# Nanobody design against an ASCH domain-containing protein

The target is an ASCH domain-containing protein, or possibly a single domain of it. The binder is a 118-residue nanobody (VHH).

Target sequence: MKVLNLIIKQKYFDAILAGRKVQEFREVRPTTIKKLLQLDADGFEVEDEHGNAQPIKYDAIQFYVGYNKDRDSALVEVLGAHCEVFVDADGNPITYEYGKDKGGNPLEWWAEQVVYDLGKVLSHNIRDKSKTI

Starting nanobody: QVQLVESGGGLVQAGGSLRLSCAASRSDDPFDYMGWYRQAPGKQRELVADITIDGFTFYADSVKGRFTIARDNAKNTAYLQMNSLKPEDTAVYYCNAGDFDDGVPGLWGQGTQVTVSS

A model of the two together, with the target as the first chain:
């Protein structure tokens, strides 16, 4: 089973466990792209037959609320994933520059996110708040 | 409605330093990410530096070793220390911040002008 580990805020974690949040969103940035999208040997996004960027296939997400040792956590099934491109008011892809190609030309990045469709909560570890002394 | 306010821009001679700040109008819920972009006239917006709530950082190659991004989660504020400034660093610098989980693009500040004279 391939698992993606993510840090999440308590409010979104609670919504997932309550079944109110059925999708998880992760913006693709230079800090996140290697764990979110399939990349070829040259570091470019792998695309399907329709030109869509392909998320790395994960079977589940392990969510952690913050960094404390006794933090809340949950393992949640992933039913599917796709990539969405952010657009401006005119419907054009929002872009920015980061990095350069081999010829020294600026690389253009599309502002985009991966959307994970969430399934069952497979397991959880909820901090016991009755022992706060 | 949360707003991002940049400060610390100005005119500086080449080789000088500036420190930009980006303060959120609230401090009780730190953003998952904060970053700095810049845009010179007639050019596309460029990602300069990025920092996550857990302290991972990335820098554009053009600024590595000269710029340092940091954040204070208690104040929900990001900082960009810019050293060894060059005329090509002249641009409007924009703060960007948001949460990964909410499905919408992050917030943008109004921008602060940085001008580096030779």
């Amino acid at each position: 089973m391939k698992v993606l580990n993510l840090i999440i805020k308590q409010k979104y974690f609670d919504a997932i466990l309550a079944g109110r949040k059925v999708q998880e969103f992760r913006e693709v940035r230079p800090t996140t792209i290697k764990k979110l999208l399939q990349l070829d040997a040259d570091g470019f996004e792998v695309e399907d037959e329709h030109g869509n960027a392909q998320p790395i296939k994960y079977d589940a997400i392990q969510f952690y609320v913050g960094y404390n040792k006794d933090r809340d956590s949950a393992l949640v099934e992933v039913l599917g994933a796709h990539c969405e491109v952010f657009v401006d008011a005119d419907g054009n892809p929002i872009t920015y520059e980061y990095g350069k190609d081999k010829g020294g030309n600026p690389l253009e990045w599309w502002a985009e996110q991966v959307v994970y469709d969430l399934g069952k909560v497979l397991s959880h570890n909820i901090r016991d708040k009755s022992k706060t002394i | 409605q949360v707003q991002l306010v940049e400060s610390g821009g100005g005119l500086v001679q080449a080789g000088g330093s500036l420190r930009l700040s980006c303060a959120a109008s609230r401090s009780d819920d730190p953003f998952d990410y904060m970053g700095w972009y810049r845009q010179a006239p007639g050019k596309q917006r460029e990602l300069v530096a990025d920092i996550t709530i857990d302290g991972f950082t990335f820098y554009a190659d053009s600024v590595k070793g000269r710029f340092t991004i940091a954040r204070d989660n208690a104040k929900n504020t990001a900082y960009l220390q810019m050293n060894s400034l060059k005329p090509e660093d002249t641009a409007v610098y924009y703060c960007n911040a948001g949460d990964f989980d909410d499905g919408v693009p992050g917030l943008w500040g109004q921008g602060t002008q940085v001008t580096v004279s030779s």

The site includes target strand residues Glu24 to Glu27 and Thr95 to Tyr98, helical Tyr12, and loop residues such as Lys9, Arg29 and Phe86. Numbering runs sequentially along each chain, without an antibody scheme.

All structures and binding effects here are predictions from modelled interfaces, not measurements. Each step mutates the incumbent, the best nanobody so far, and is compared with it.

## 1. P30Y/G103D

The predicted verdict on P30Y/G103D is greatly reduced binding. In the incumbent, the backbone of CDR1 Pro30 hydrogen-bonds to target Lys9, and CDR3 Gly103 grazes target Phe25 and Gln113. The variant has no reliable pose, so neither mutation can be singled out. The starting design stays.

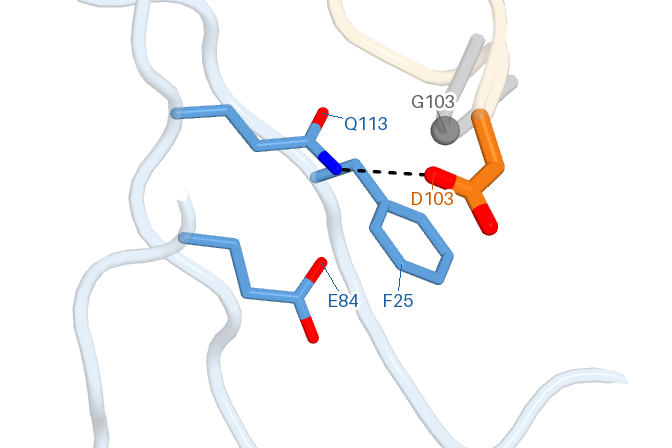
G103D near target Phe25, Glu84 and Gln113, with the old side chain gray, the new one orange and target residues blue. Dashes in these pictures mark polar contacts in a single prediction; a bond that most other predictions lack is treated as absent in the text.

## 2. F56I/F100Y

For the F56I/F100Y variant, the interface is predicted to bind better. CDR2 position 56 makes no lasting contact with either side chain. In CDR3, Tyr100 keeps the phenylalanine's packing against target Arg26 and adds target Thr32, although binder Asp99 stops packing against target Tyr12. A hydroxyl plausibly suits this polar patch, but its effect is not isolated. Both mutations carry forward.

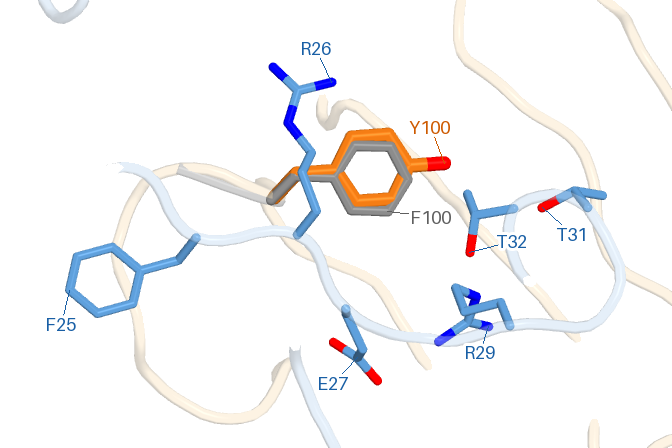
F100Y with target Arg26, Glu27, Thr32 and their neighbours.

## 3. D32S/D102Y

Bearing D32S/D102Y, the nanobody is expected to bind much less strongly. CDR1 Asp32 only brushes target Lys9, and CDR3 Asp102 only brushes target Tyr12 and Phe25. Such light contacts do not explain why the variant finds no dependable pose. The incumbent stands.

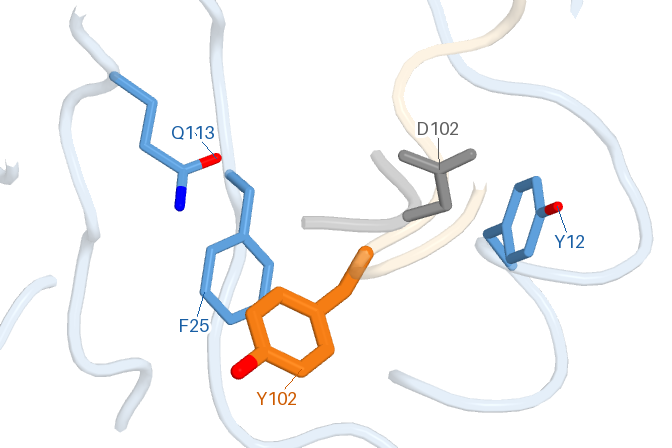
D102Y beside target Tyr12, Phe25 and Gln113.

## 4. P105E/G106L

What P105E/G106L does, in the model, is reduce binding. In CDR3, Pro105 rests against target Phe86, which Glu105 scarcely reaches. Leu106 packs against target Phe86 and Ile94, where glycine only skimmed target Glu27, but binder Gly103 loses its backbone hydrogen bond to target Gln113. The new hydrophobic contact apparently fails to offset these losses, and the pair is dropped.

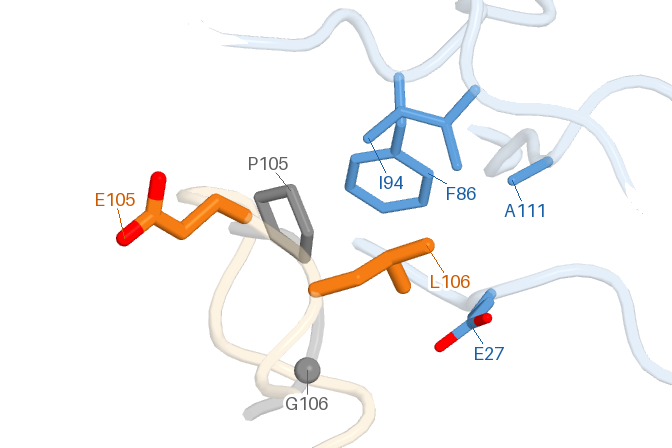
P105E/G106L with target Glu27, Phe86, Ile94 and Ala111.

## 5. D50P/G103R

D50P/G103R is expected to lower affinity sharply. CDR2 Asp50 forms a salt bridge with target Arg29, which proline cannot make, and arginine adds bulk where the Gly103 backbone bonds to target Gln113. Either change could explain the lack of a credible pose. Neither is kept.

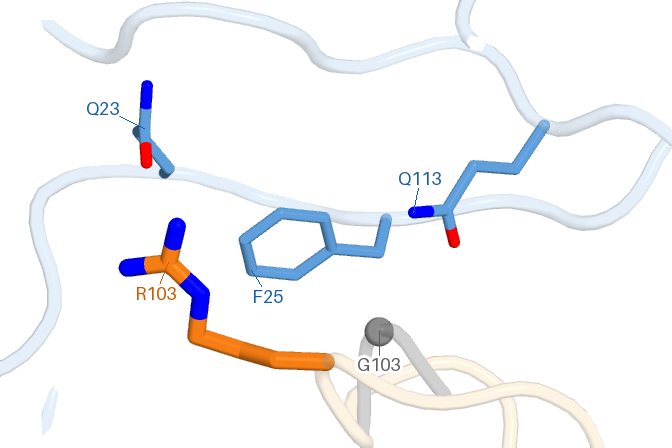
G103R near target Gln23, Phe25 and Gln113.

## 6. N96Q/D101P

Think of N96Q/D101P as a large predicted downgrade to binding. CDR3 Asn96 hydrogen-bonds to target Arg29. Binder Asp101 packs against target Ile8 and Tyr12, bonds through its backbone to target Lys21, and forms a salt bridge with target Arg26 while lying near the like-charged target Glu24. A longer amide or a constrained backbone could upset this network, but there is no trustworthy pose to inspect. The incumbent remains.

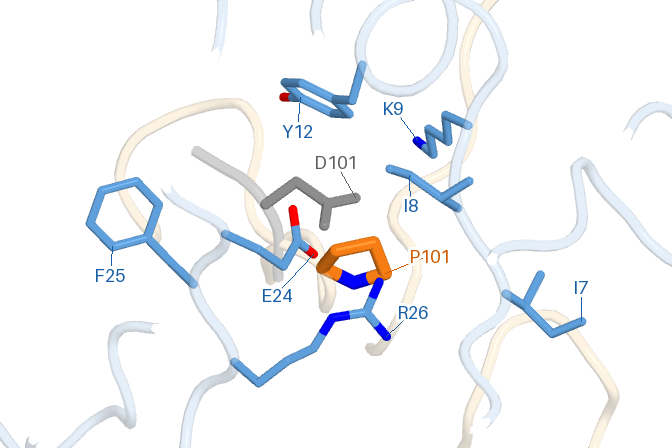
D101P laid onto the earlier design's pose, among target residues including Ile8, Tyr12, Glu24 and Arg26.

## 7. D32Y/D102V

The computed verdict on D32Y/D102V is reduced binding. Binder Tyr32 grazes target Ile7 and Arg26 instead of Lys9, and Val102 packs against target Tyr12 more closely than aspartate does. Elsewhere, binder Asp29 loses its salt bridge to target Lys9, and binder Asp54 its hydrogen bond to target Tyr67. These losses may outweigh the added packing. The pair is discarded.

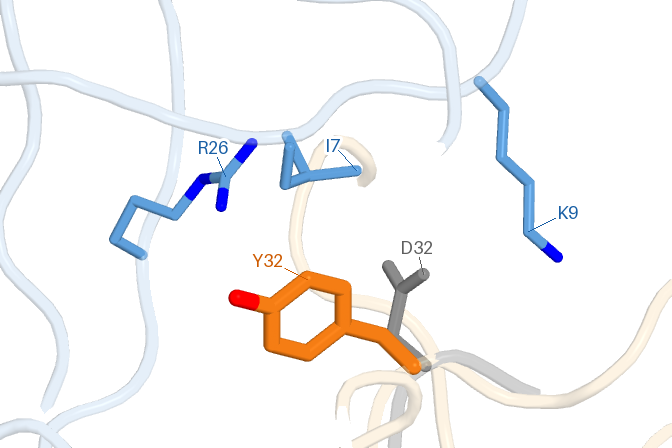
D32Y near target Ile7, Lys9 and Arg26.

## 8. Y33E

For the Y33E variant, the modelled interface binds worse. CDR1 Tyr33 packs against target Arg29 and hydrogen-bonds to target Glu27. Glutamate keeps the packing and adds a salt bridge to target Arg29 and a hydrogen bond to target Thr31. However, the Glu27 bond disappears, as does that between binder Asp54 and target Tyr67. A neutral aromatic donor seems to suit this mixed-charge patch better than an acid. Tyr33 stays.

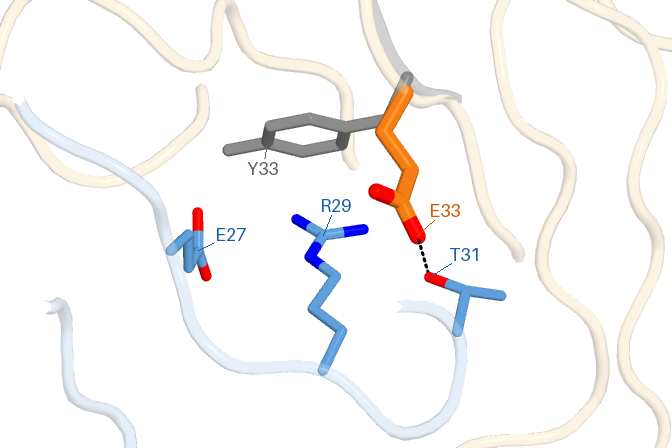
Y33E with target Glu27, Arg29 and Thr31.

## 9. P30A

Bearing P30A, the nanobody is predicted to bind less strongly. Alanine preserves the backbone hydrogen bond to target Lys9, but neighbouring binder Asp29 loses its salt bridge to that lysine. Proline's rigidity may help shape CDR1, and it is retained.

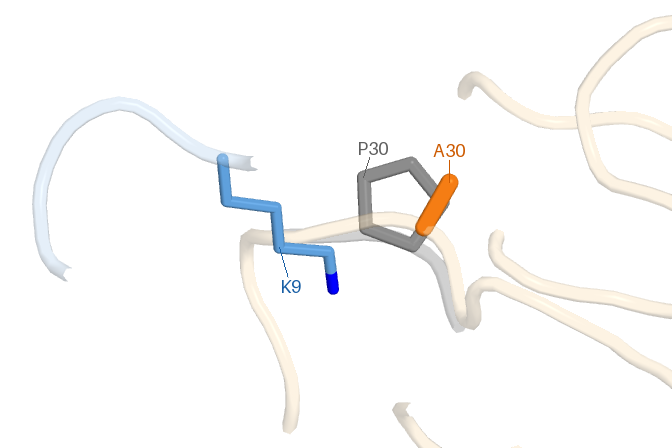
P30A beside target Lys9.

## 10. D102N

What D102N does, by prediction, is weaken binding. Asparagine skims target Tyr12 and Phe25 just as aspartate does, so the contacts offer no explanation. The incumbent is unchanged.

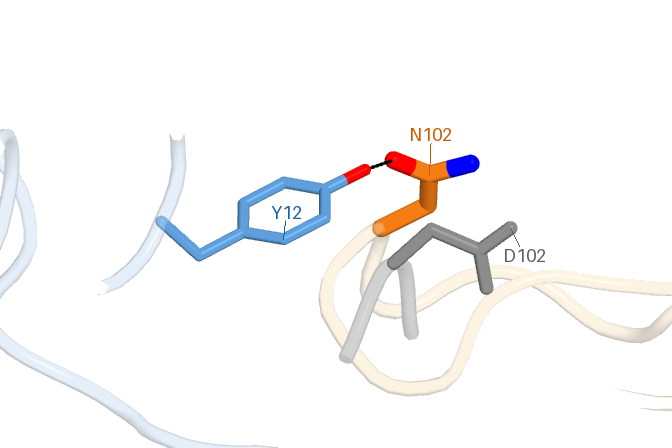
D102N beside target Tyr12.

## 11. Y100F/D102F

Y100F/D102F is expected to lower affinity substantially. Binder Tyr100 packs against target Arg26 and Thr32, and Asp102 lightly touches target Tyr12 and Phe25; the variant has no reliable pose. Since the starting design docks with Phe100, suspicion falls on the ring at 102, which echoes step 3. Both mutations are dropped.

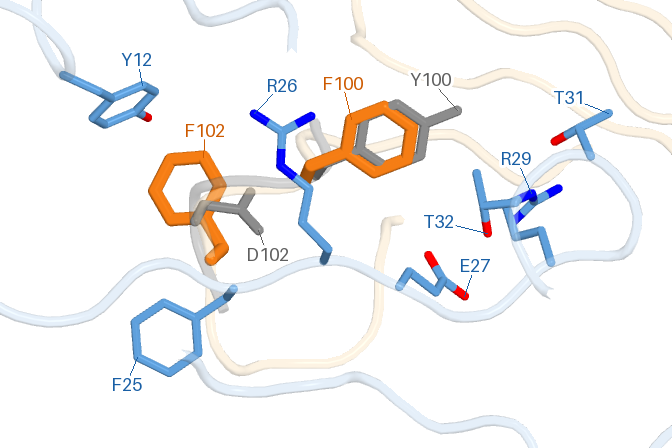
Y100F/D102F among target residues including Tyr12, Phe25, Arg26 and Thr32.

## 12. D101S

Think of D101S as a large upgrade to predicted binding. Serine gives up the salt bridge to target Arg26 and the packing against target Ile8, but keeps the contacts with target Tyr12 and Lys21. It also hydrogen-bonds to target Glu24, where aspartate placed one negative charge near another. Relieving that repulsion probably helps the loop settle: binder Asp99 and Asp102 gain contacts with target Tyr12, and binder Tyr100 with target Glu27. This variant becomes the incumbent.

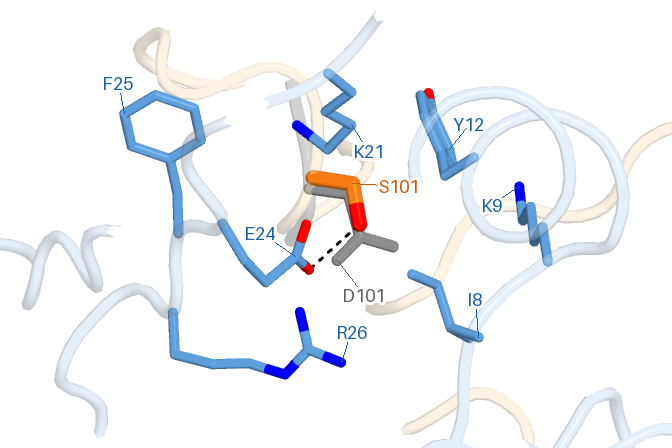
D101S with target Tyr12, Lys21, Glu24, Arg26 and nearby residues.

## 13. S101W/G103W

The predicted verdict on S101W/G103W is much weaker binding. Tryptophans replace two small binder residues that bond to target Lys21, Glu24 and Gln113, and no convincing pose emerges. Crowding is a likely cause, though it cannot be assigned to either position. The incumbent holds.

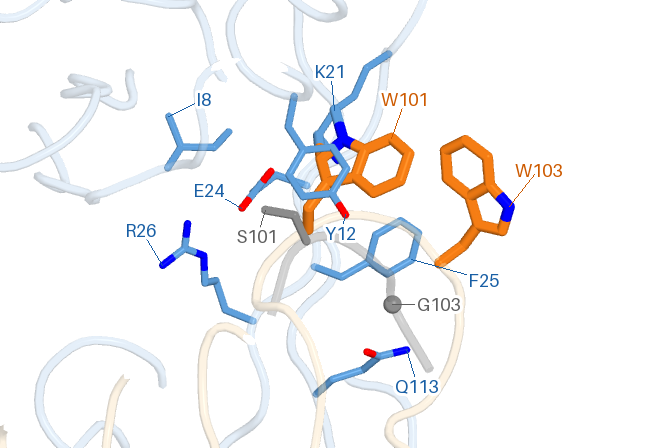
S101W/G103W among target residues including Tyr12, Lys21, Glu24 and Gln113.

## 14. D28I/D102P

For the D28I/D102P variant, the computed interface binds better. CDR1 position 28 has no persistent target contact before or after. Pro102 keeps the packing against target Tyr12 without aspartate's hydrogen bond, and binder Tyr100 regains target Thr32. Binder Arg26 no longer sits near the like-charged target Lys9, although binder Asp29 loses its salt bridges to target Lys9 and Lys11. A stiffer CDR3 or less repulsion at CDR1 could account for the gain. Both mutations carry forward.

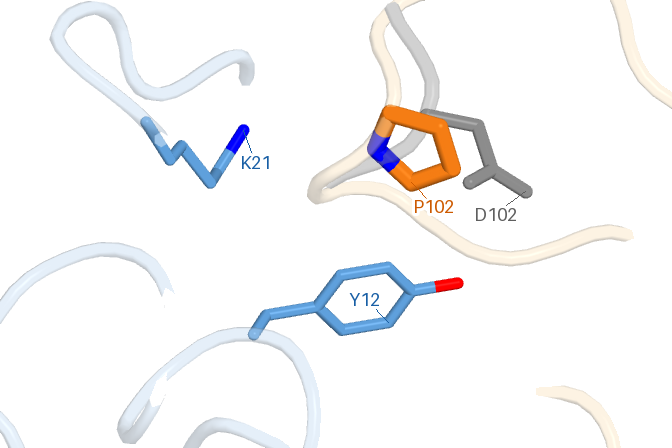
D102P with target Tyr12 and Lys21.

## 15. D29G

Bearing D29G, the nanobody is expected to bind far less strongly. Binder Asp29 now only grazes target Lys9, and glycine makes no stable contact. Binder Asp32 gains a salt bridge to that lysine and Asp50 gains contacts with target Thr31, while Asp99 stops packing against target Tyr12. These shifts hardly explain so large a drop; glycine may loosen CDR1. Asp29 stays.

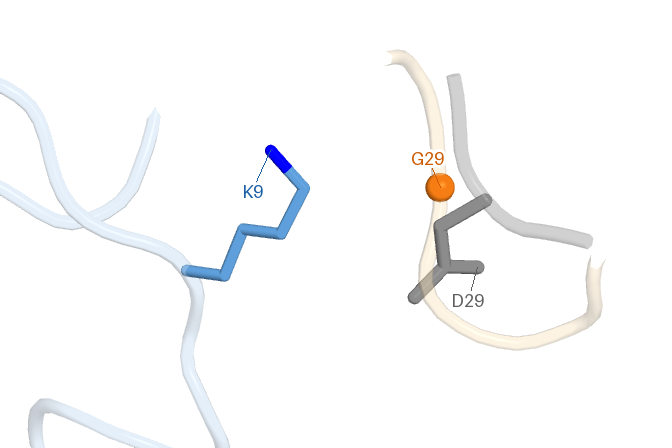
D29G near target Lys9.

## 16. D99V/Y100Q

What D99V/Y100Q does, in the model, is leave binding about as it was. Val99 still packs against target Lys9 and Tyr12, but loses the salt bridge and hydrogen bond to them; binder Asp32 now pairs with that lysine. Gln100 keeps target Arg26 and Glu27, loses Thr32 and bonds to the Glu27 backbone. The binder also gains packing against target Ile8 and Tyr98 while losing contacts with Gln113 and Phe86. The changes appear to cancel, and the incumbent stays.

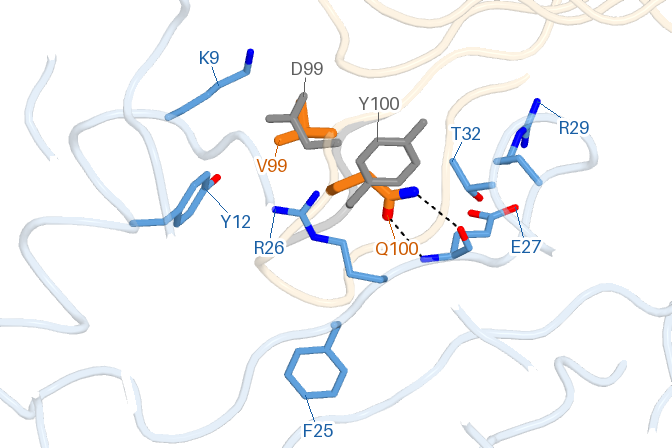
D99V/Y100Q with target Lys9, Tyr12, Arg26, Glu27 and their neighbours.

## The best design

The overall best comes from step 14 and carries D28I/F56I/F100Y/D101S/D102P. It has a confidently modelled interface and is predicted to bind far better than the start.

Final nanobody: QVQLVESGGGLVQAGGSLRLSCAASRSIDPFDYMGWYRQAPGKQRELVADITIDGITFYADSVKGRFTIARDNAKNTAYLQMNSLKPEDTAVYYCNAGDYSPGVPGLWGQGTQVTVSS

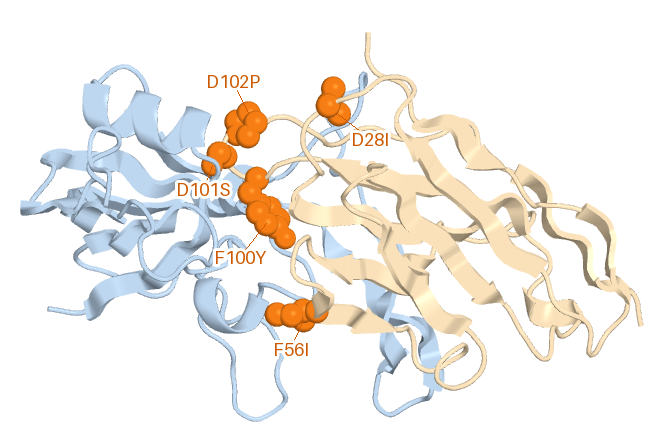
The final complex, with the target pale blue, the binder pale orange and side chains that differ from the start as orange spheres.

## What this target wants

The predictions most clearly favor a small, neutral hydrogen-bond donor at binder position 101, facing target Glu24. Around it, the best CDR3 has Tyr100 against target Arg26, Glu27 and Thr32, Pro102 against Tyr12, Gly103 bonded to Gln113, and Pro105 against Phe86. Binder Asp99 engages target Lys9 and Tyr12, though D99V/Y100Q is tolerated.

In CDR1, the predictions favor Asp29, Pro30 and Tyr33 over the replacements tried. Binder Tyr33, Asp50 and Asn96 surround target Arg29, and binder Asp54 bonds to target Tyr67. Framework residues 37, 44, 45 and 47, never mutated here, engage target Tyr96 and Glu97.

The models argue against an acid at binder position 33 or 101, and against glycine at 29. Aromatic rings at 101 or 102 and replacements of Gly103 also fare badly, though only paired mutations test them. An extra salt bridge does not by itself predict tighter binding.